The target was a DNA-binding transcriptional regulator of the ArsR family from Alphaproteobacteria. Its binding site was a largely helical surface on which aliphatic and aromatic side chains lay among charged ones.

Target sequence: MTPVLFGSTLKQMLQYQAKPLDLAFQALSDPGRRAMVERLCLGSASVSELAKPLPMTLSAVVQHLKVLEEAGLVKSEKIGRVRTCSLELKAMRQVEGWIAERKCFWEQQYDQLEAYLAQTAPEEDK

Starting design, an 87-residue minibinder: SEEAQFNKTSSTFISWINGQDKMIKKLKKAIKDVKEELKNPDLSDKKRKKKEKILKLNKMLLKMYKNSKDAYQTLHLSMIVNYIQSQ

Modelled complex:
């Protein structure tokens, strides 16, 4: 179950349309993909340059790059014989709208966690 | 302005990252407190089992919130780089 869909109808889901930033956030749930994006924040890199410091195979790096490209976070471009990866932030074009639509949801999630922690705190008399 | 909008958006990301950090700190304290309670040899078996379940759940929640915070930080960093490149 996704948090944004709890208590929602299908019609409400279609009104909010999957946003590029939902895909970007999901792509960044993986530590390896985060490390790749953080490296690209310092500048473009070839696929092999990107893979070199990572504890994963080149094949895994290629698969992660596909996920990042599909999420609109990364682009690649062939210059001569070298494929160069860089940040491509199509997902960021409407970040304000994405944030505004999700603010109420995240505030509710924080409230729910605080209530849970209060209910499970050490018992005063016990 | 473009800069004013970027600053507002960046501030919102910072606020969400700080919110995650606050919840992480509360979860760490809750975990520490439950671990200390479990050191009491006089706990009944029923109370011990209940506290062990709470500990397990709190550790899962902590892992989830840490992962979420890290994802927000990376996304925020990517947004900053995009803004700088768009100058």
């Amino acid at each position: 179950m996704t948090p944004v869909l709890f208590g929602s109808t299908l019609k409400q889901m279609l009104q909010y349309q999957a946003k590029p930033l939902d895909l970007a956030f999901q792509a960044l749930s993986d530590p390896g993909r985060r490390a790749m994006v953080e490296r690209l924040c310092l500048g473009s890199a070839s696929v092999s340059e990107l893979a070199k410091p990572l504890p994963m195979t080149l094949s895994a790096v290629v698969q992660h790059l596909k996920v990042l490209e599909e999420a609109g976070l990364v682009k690649s471009e062939k210059i001569g014989r070298v494929r160069t990866c860089s940040l491509e932030l199509k997902a960021m074009r409407q970040v304000e709208g994405w944030i505004a639509e999700r603010k109420c949801f995240w505030e509710q999630q924080y409230d729910q966690l605080e209530a849970y922690l209060a209910q499970t705190a050490p018992e005063e008399d016990k | 302005s473009e800069e004013a909008q970027f600053n507002k958006t960046s501030s919102t990301f910072i606020s969400w990252i700080n919110g995650q950090d606050k919840m992480i700190k509360k979860l760490k304290k809750a975990i520490k407190d439950v671990k200390e309670e479990l050191k009491n040899p006089d706990l009944s078996d029923k109370k011990r089992k209940k506290k062990e379940k709470i500990l397990k759940l709190n550790k899962m929640l902590l892992k989830m919130y840490k992962n979420s915070k890290d994802a927000y930080q990376t996304l925020h960093l990517s947004m900053i780089v995009n803004y700088i490149q768009s100058q």

The site drew on two separate stretches of the target. The earlier supplied Phe25, Leu28, Arg34 and Glu38, while the later ran through Met92, Val95, Ile99, Trp106, Tyr110 and Leu113 to a loop at Pro122. The binder's first helix followed the later stretch, and its second helix touched both. Each variant was compared with the best design at that point, here called the working design. All structures and effects on binding were computed, and only experiments could confirm them.

Asn67Tyr in the binder was expected to lower affinity for the target sharply. From the second helix, Asn67 had formed hydrogen bonds to the target's Arg34 and to the backbone of its Ser29. With tyrosine there, the binder could not be placed reliably, so no new contacts could be read. A compact amide can donate and accept hydrogen bonds close to a backbone, and the long phenolic side chain probably could not fit the same space.

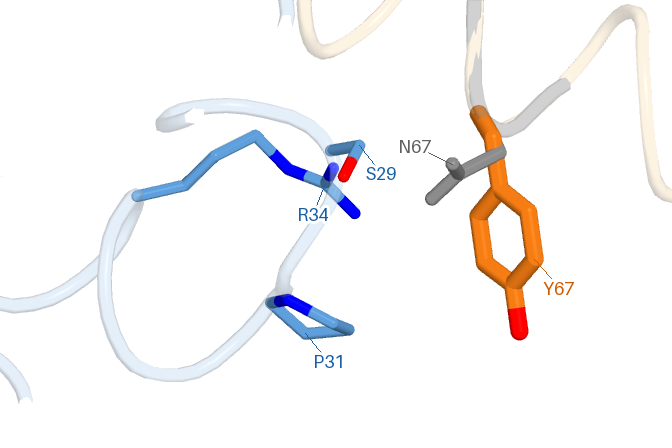
Asn67Tyr near target Ser29, Pro31 and Arg34, with the old side chain in gray, the new one in orange and target residues in blue. Only one of the repeated predictions is pictured each time, with dashes for its possible hydrogen bonds; the discussion ignores those that don't recur across predictions.

According to the prediction, Leu27Ile would make binding much weaker. Leu27, in the binder's first helix, had rested against target Leu113, whereas the variant had no dependable bound arrangement. Isoleucine has the same size as leucine and similar hydrophobicity, but it branches nearer the backbone. The result therefore suggested that this contact depended on side-chain shape.

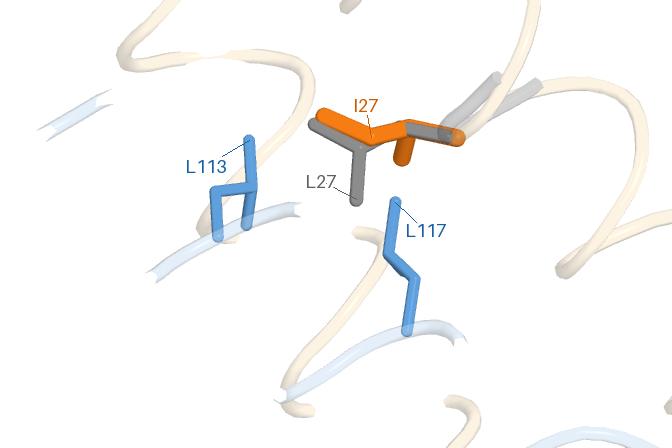
Leu27Ile beside Leu113 and Leu117 of the target.

Leu27Val was flagged for a steep fall in predicted affinity. Again, no trustworthy complex emerged to show what had become of the contact with target Leu113. Valine shares the beta branching of isoleucine and is shorter, so both results were consistent with a need for leucine's bulk farther from the backbone, or for its greater helix propensity.

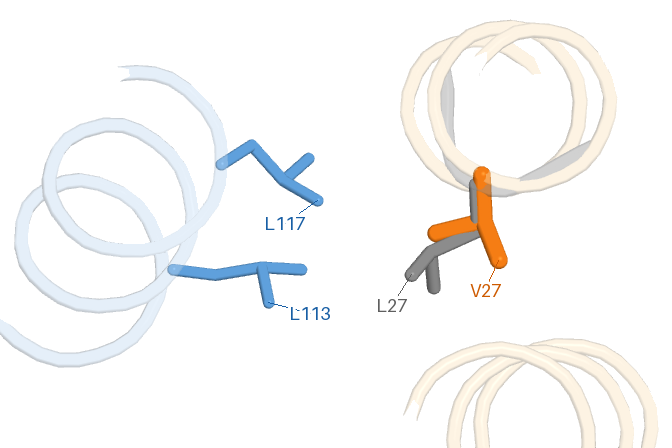
Leu27Val with target residues Leu113 and Leu117.

With Met79Tyr installed, the design was predicted to be a superior binder. Near the end of the second helix, Met79 had lain against target Met92. The tyrosine instead met target Val95 and Glu96 and formed a hydrogen bond to the glutamate. Elsewhere, binder Ser78 and Asn82 took up contact with Met92 and binder Met64 reached target Leu14, although the salt bridge from binder Lys50 to target Glu123 was lost. A ring tipped with a hydroxyl plausibly suited this border between nonpolar and charged surface. Met79Tyr was carried into the working design.

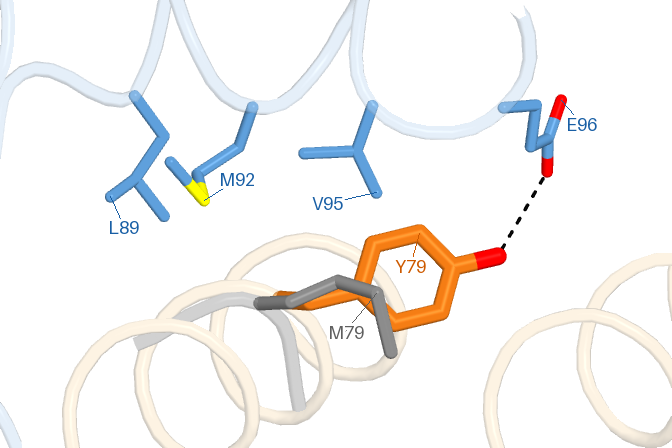
Met79Tyr among target Leu89, Met92, Val95 and Glu96.

Leu75Met was a large computed loss for binding. In the working design, Leu75 of the second helix touched target Leu28 and Met92, linking the two stretches of the site. The methionine variant gave no credible binding geometry. Methionine is also hydrophobic, but its flexible, unbranched chain may have filled this junction less snugly.

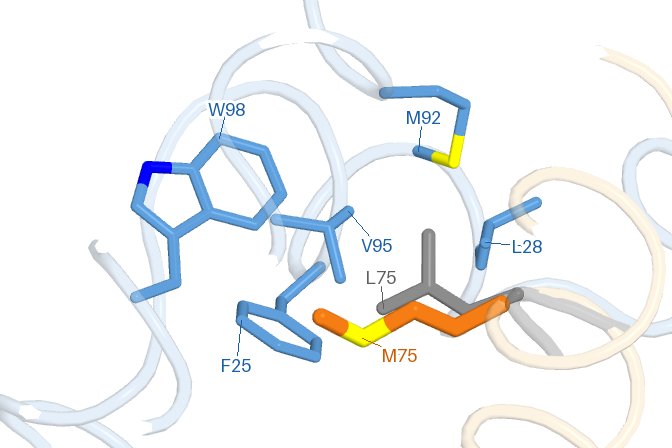
Leu75Met with the target's Phe25, Leu28, Met92, Val95 and Trp98.

Were Thr74Asn adopted, the prediction indicated, the target would be held far more weakly. Thr74 had served a double role in the second helix, nestling against target Leu28, Arg34 and Val37 while hydrogen bonding to Glu38. The variant's position on the target was uncertain. Asparagine can still form hydrogen bonds, but it lacks the methyl group that presumably suited threonine to the nonpolar part of this site.

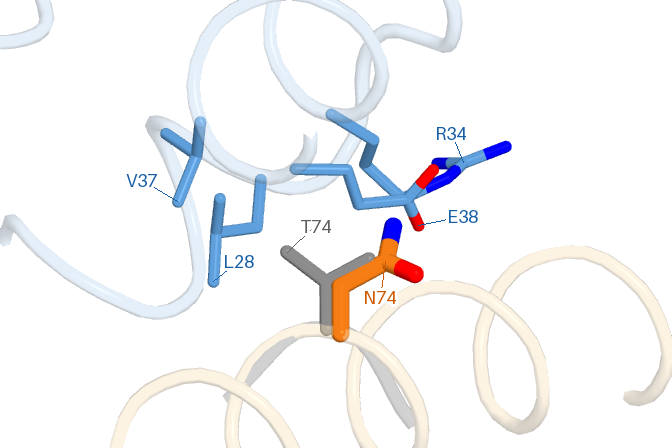
Thr74Asn facing Leu28, Arg34, Val37 and Glu38 of the target.

Leu75Val in the binder was expected to reduce affinity greatly. Leucine's contacts with target Leu28 and Met92 gave way to a model too uncertain to interpret. Valine may simply have been too short to span these residues. Considered alongside methionine, it implied that hydrophobicity alone was insufficient at position 75.

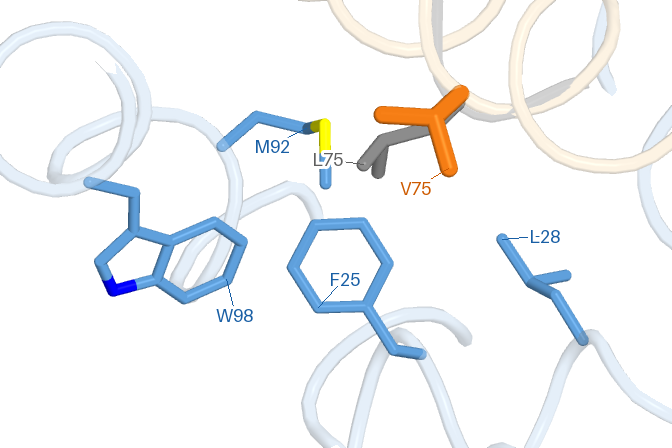
Leu75Val near target Phe25, Leu28, Met92 and Trp98.

As modelled, Gln20Arg would make binding much weaker. Gln20 of the first helix lay against target Tyr110 in the working design, and no convincing complex was obtained with arginine. The mutation put a longer, positively charged side chain in place of a neutral amide, and either the length or the charge might have been hard to accommodate against this aromatic surface.

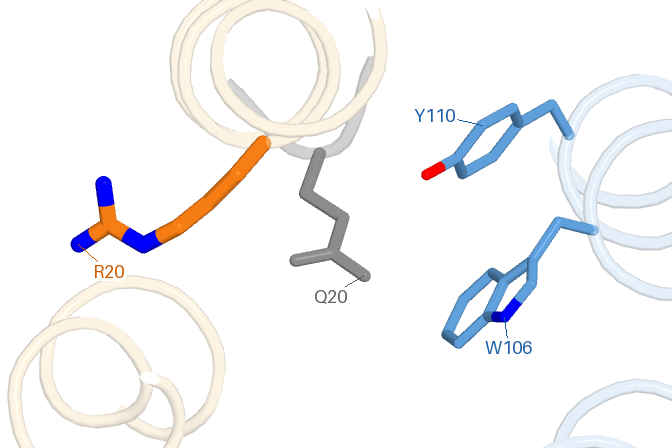
Gln20Arg alongside the target's Trp106 and Tyr110.

Gln5Glu registered a large drop in computed affinity. Gln5, near the start of the first helix, had touched target Glu96. The variant could not be positioned with any certainty, but the chemistry suggested a cause. Glutamate nearly preserves the shape of glutamine while adding a negative charge, which would be expected to repel Glu96.

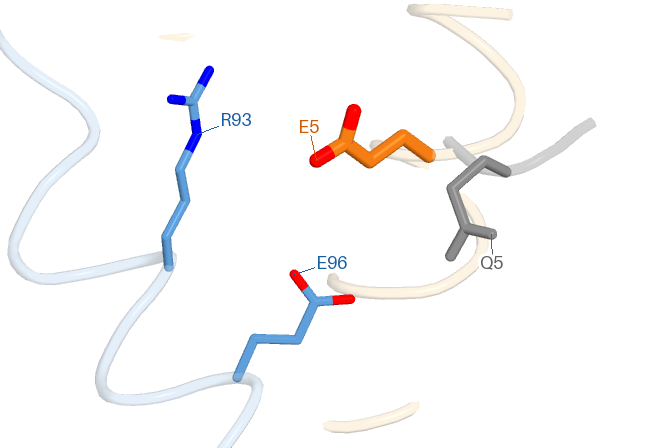
Gln5Glu with Arg93 and Glu96 of the target.

With Tyr72Phe in place, the design was predicted to be a far inferior binder. Tyr72 of the second helix had sat against target Phe25 and Trp106 and formed a hydrogen bond to the latter. Phenylalanine keeps the ring and removes only the hydroxyl, yet no reliable binding mode remained. This pointed to the hydroxyl as an important polar anchor within an aromatic cluster.

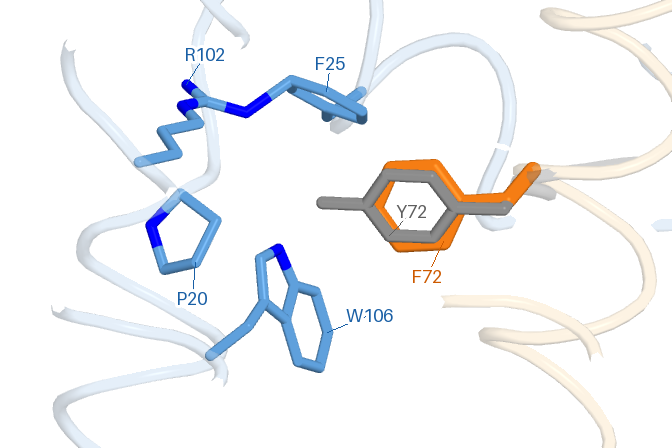
Tyr72Phe among target Pro20, Phe25, Arg102 and Trp106.

Asp70Tyr was a heavy loss for predicted binding. Asp70, in the second helix, had lain against target Arg34 and formed a salt bridge with it, while the tyrosine variant yielded no interpretable interface. The mutation both removed a charge and added a large ring. Crowding near Arg34 was one plausible cause, although this variant alone could not separate the two effects.

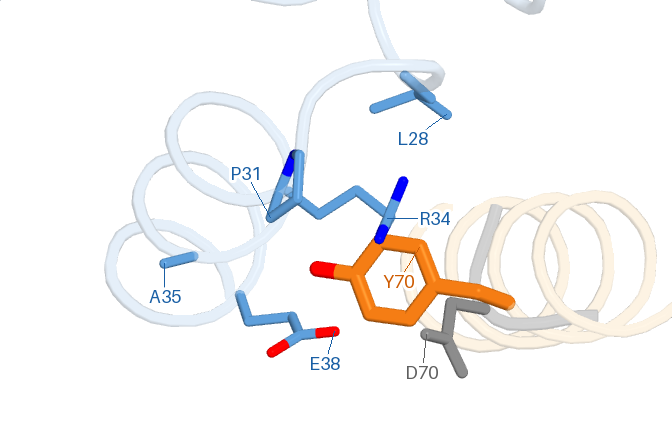
Asp70Tyr near the target's Leu28, Pro31, Arg34, Ala35 and Glu38.

If Phe13Asn were adopted, the target was expected to be held much more loosely. From the first helix, Phe13 had covered target Val95 and Ile99, and its replacement left the binder without a well-defined placement. A small polar amide was probably a poor substitute for a broad nonpolar ring on this aliphatic patch.

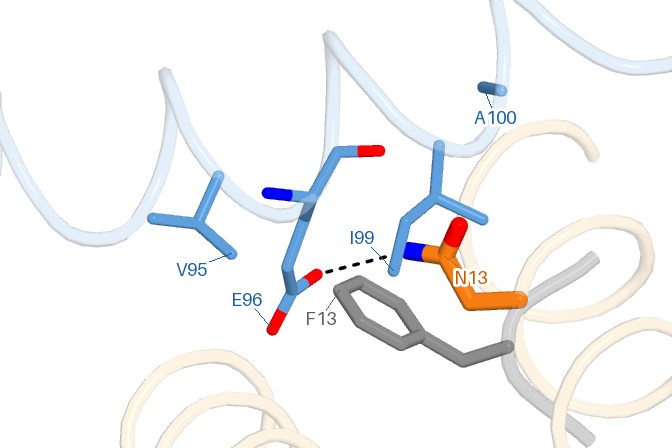
Phe13Asn opposite target Val95, Glu96, Ile99 and Ala100.

Asp70Gly in the binder was expected to raise affinity for the target. The salt bridge to target Arg34 disappeared, and glycine only grazed that residue, so the contacts did not explain the improvement. The charge pair was evidently dispensable in the model, and the contrast with tyrosine suggested that position 70 was better served by little bulk. Asp70Gly joined Met79Tyr in the working design.

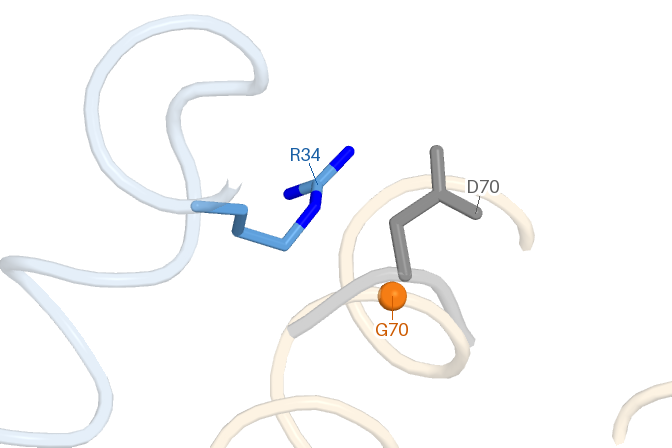
Asp70Gly next to Arg34 of the target.

On the computed estimate, Thr74Tyr would make binding far weaker. The binder's threonine still touched target Leu28, Arg34 and Val37 and hydrogen bonded to Glu38, whereas tyrosine produced no dependable complex. Although it retains a hydroxyl, tyrosine carries it much farther out, on a bulky ring. Together with the asparagine result, this suggested a confined site suited to a small side chain of mixed polar and nonpolar character.

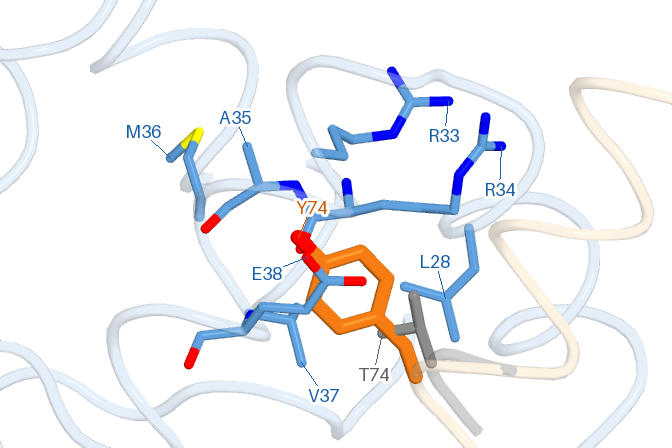
Thr74Tyr with target Leu28 and the segment from Arg33 to Glu38.

Glu37Lys was marked by a decline in predicted affinity. Like the glutamate before it, this lysine late in the first helix rested on target Pro122. It also formed a salt bridge with target Glu124, and binder Val34 gained contact with Pro122. These additions did not account for the poorer outcome, which showed that a new charge pair need not improve a design. Glu37 was retained.

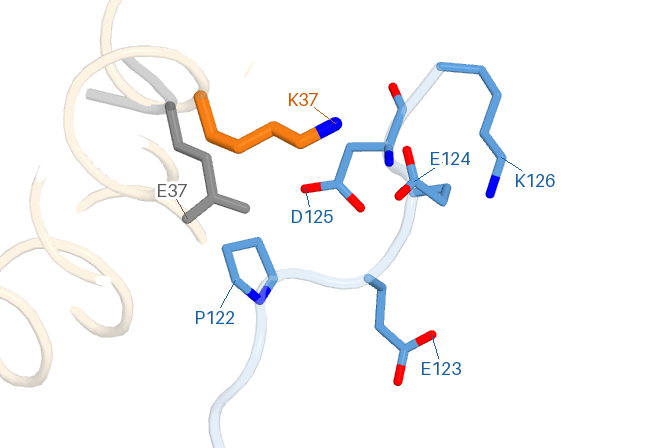
Glu37Lys beside the target segment from Pro122 to Lys126.

Carrying Leu27Ser, the design was modelled as a much poorer binder. Serine kept no consistent contact with the target where leucine had met Leu113, and the binder shifted. Binder Trp16 parted from target Trp106, binder Met23 parted from target Tyr110, and binder Asn58 lost its hydrogen bond to target Tyr116. In view of the isoleucine and valine variants, the particular fit of Leu27 appeared to help hold both helices in register with the target.

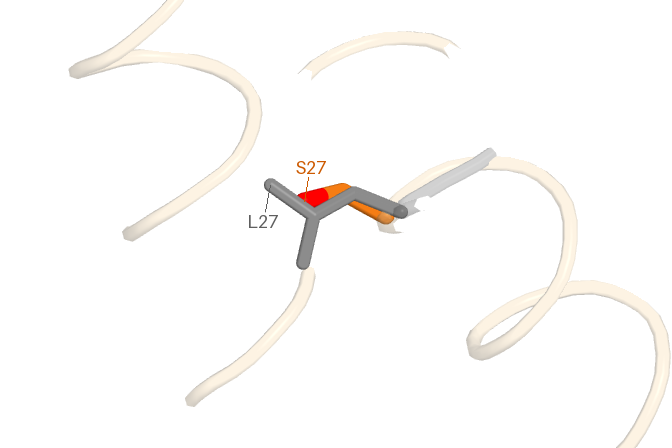
Leu27Ser, with the preceding binder superimposed on the variant.

Trp16Ile was a predicted gain for binding. From the first helix, isoleucine preserved the tryptophan's contacts with target Ile99, Arg102, Lys103 and Trp106, as well as the backbone hydrogen bond to Tyr110. New contacts linked binder Thr12, Ser68 and Tyr72 to target Lys103, Trp106 and Ile99, respectively, while binder Leu75 and Tyr79 no longer pressed against target Met92 and Glu96. The smaller hydrophobic side chain may have allowed neighboring residues on both helices to settle closer to the target. The mutation was kept.

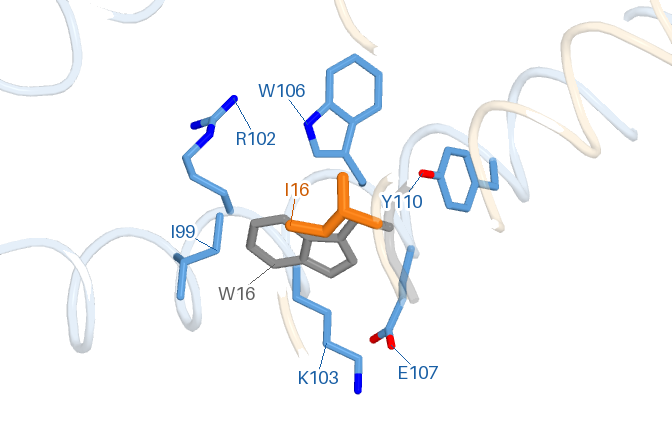
Trp16Ile among target Ile99, Arg102, Lys103, Trp106, Glu107 and Tyr110.

The best design of the series was thus Trp16Ile+Asp70Gly+Met79Tyr. It was predicted to bind far better than the starting design, and its interface was modelled with confidence.

Final sequence: SEEAQFNKTSSTFISIINGQDKMIKKLKKAIKDVKEELKNPDLSDKKRKKKEKILKLNKMLLKMYKNSKGAYQTLHLSYIVNYIQSQ

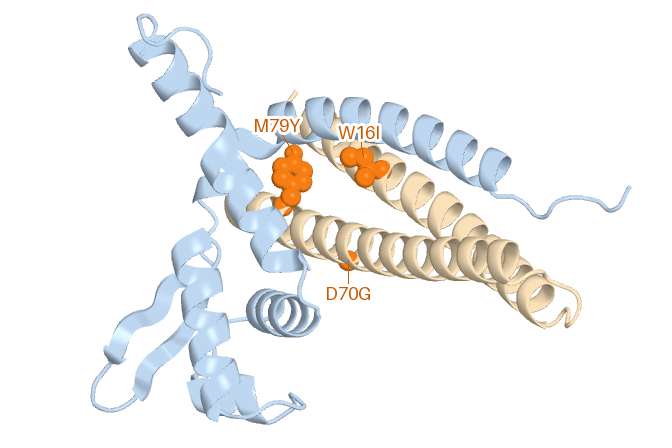
The whole final complex, with the target in pale blue, the binder in pale orange and the side chains that differ from the start as orange spheres.

Overall, the predictions favored a binder with closely fitted hydrophobic side chains along both helices. On the first, these were Phe13 over target Val95 and Ile99, isoleucine in preference to tryptophan at position 16 beside target Trp106, and Leu27 against target Leu113. On the second, Leu75 met target Phe25, Leu28 and Trp98 in the final complex. Where the target mixed polar and nonpolar groups, the models preferred residues able both to pack and to hydrogen bond: binder Tyr72 at target Trp106, Thr74 at Glu38, and Tyr79 at Val95 and Glu96. Neutral amides were favored at binder positions 5, 20 and 67, and glycine at position 70, next to target Arg34.

The same predictions argued against bulky rings at binder positions 67, 70 and 74, a negative charge at 5, arginine at 20, lysine at 37, small polar residues at 13 and 27, and removal of the Tyr72 hydroxyl. At positions 27 and 75 they disfavored even the conservative hydrophobic replacements that were tried, and consistently preferred leucine.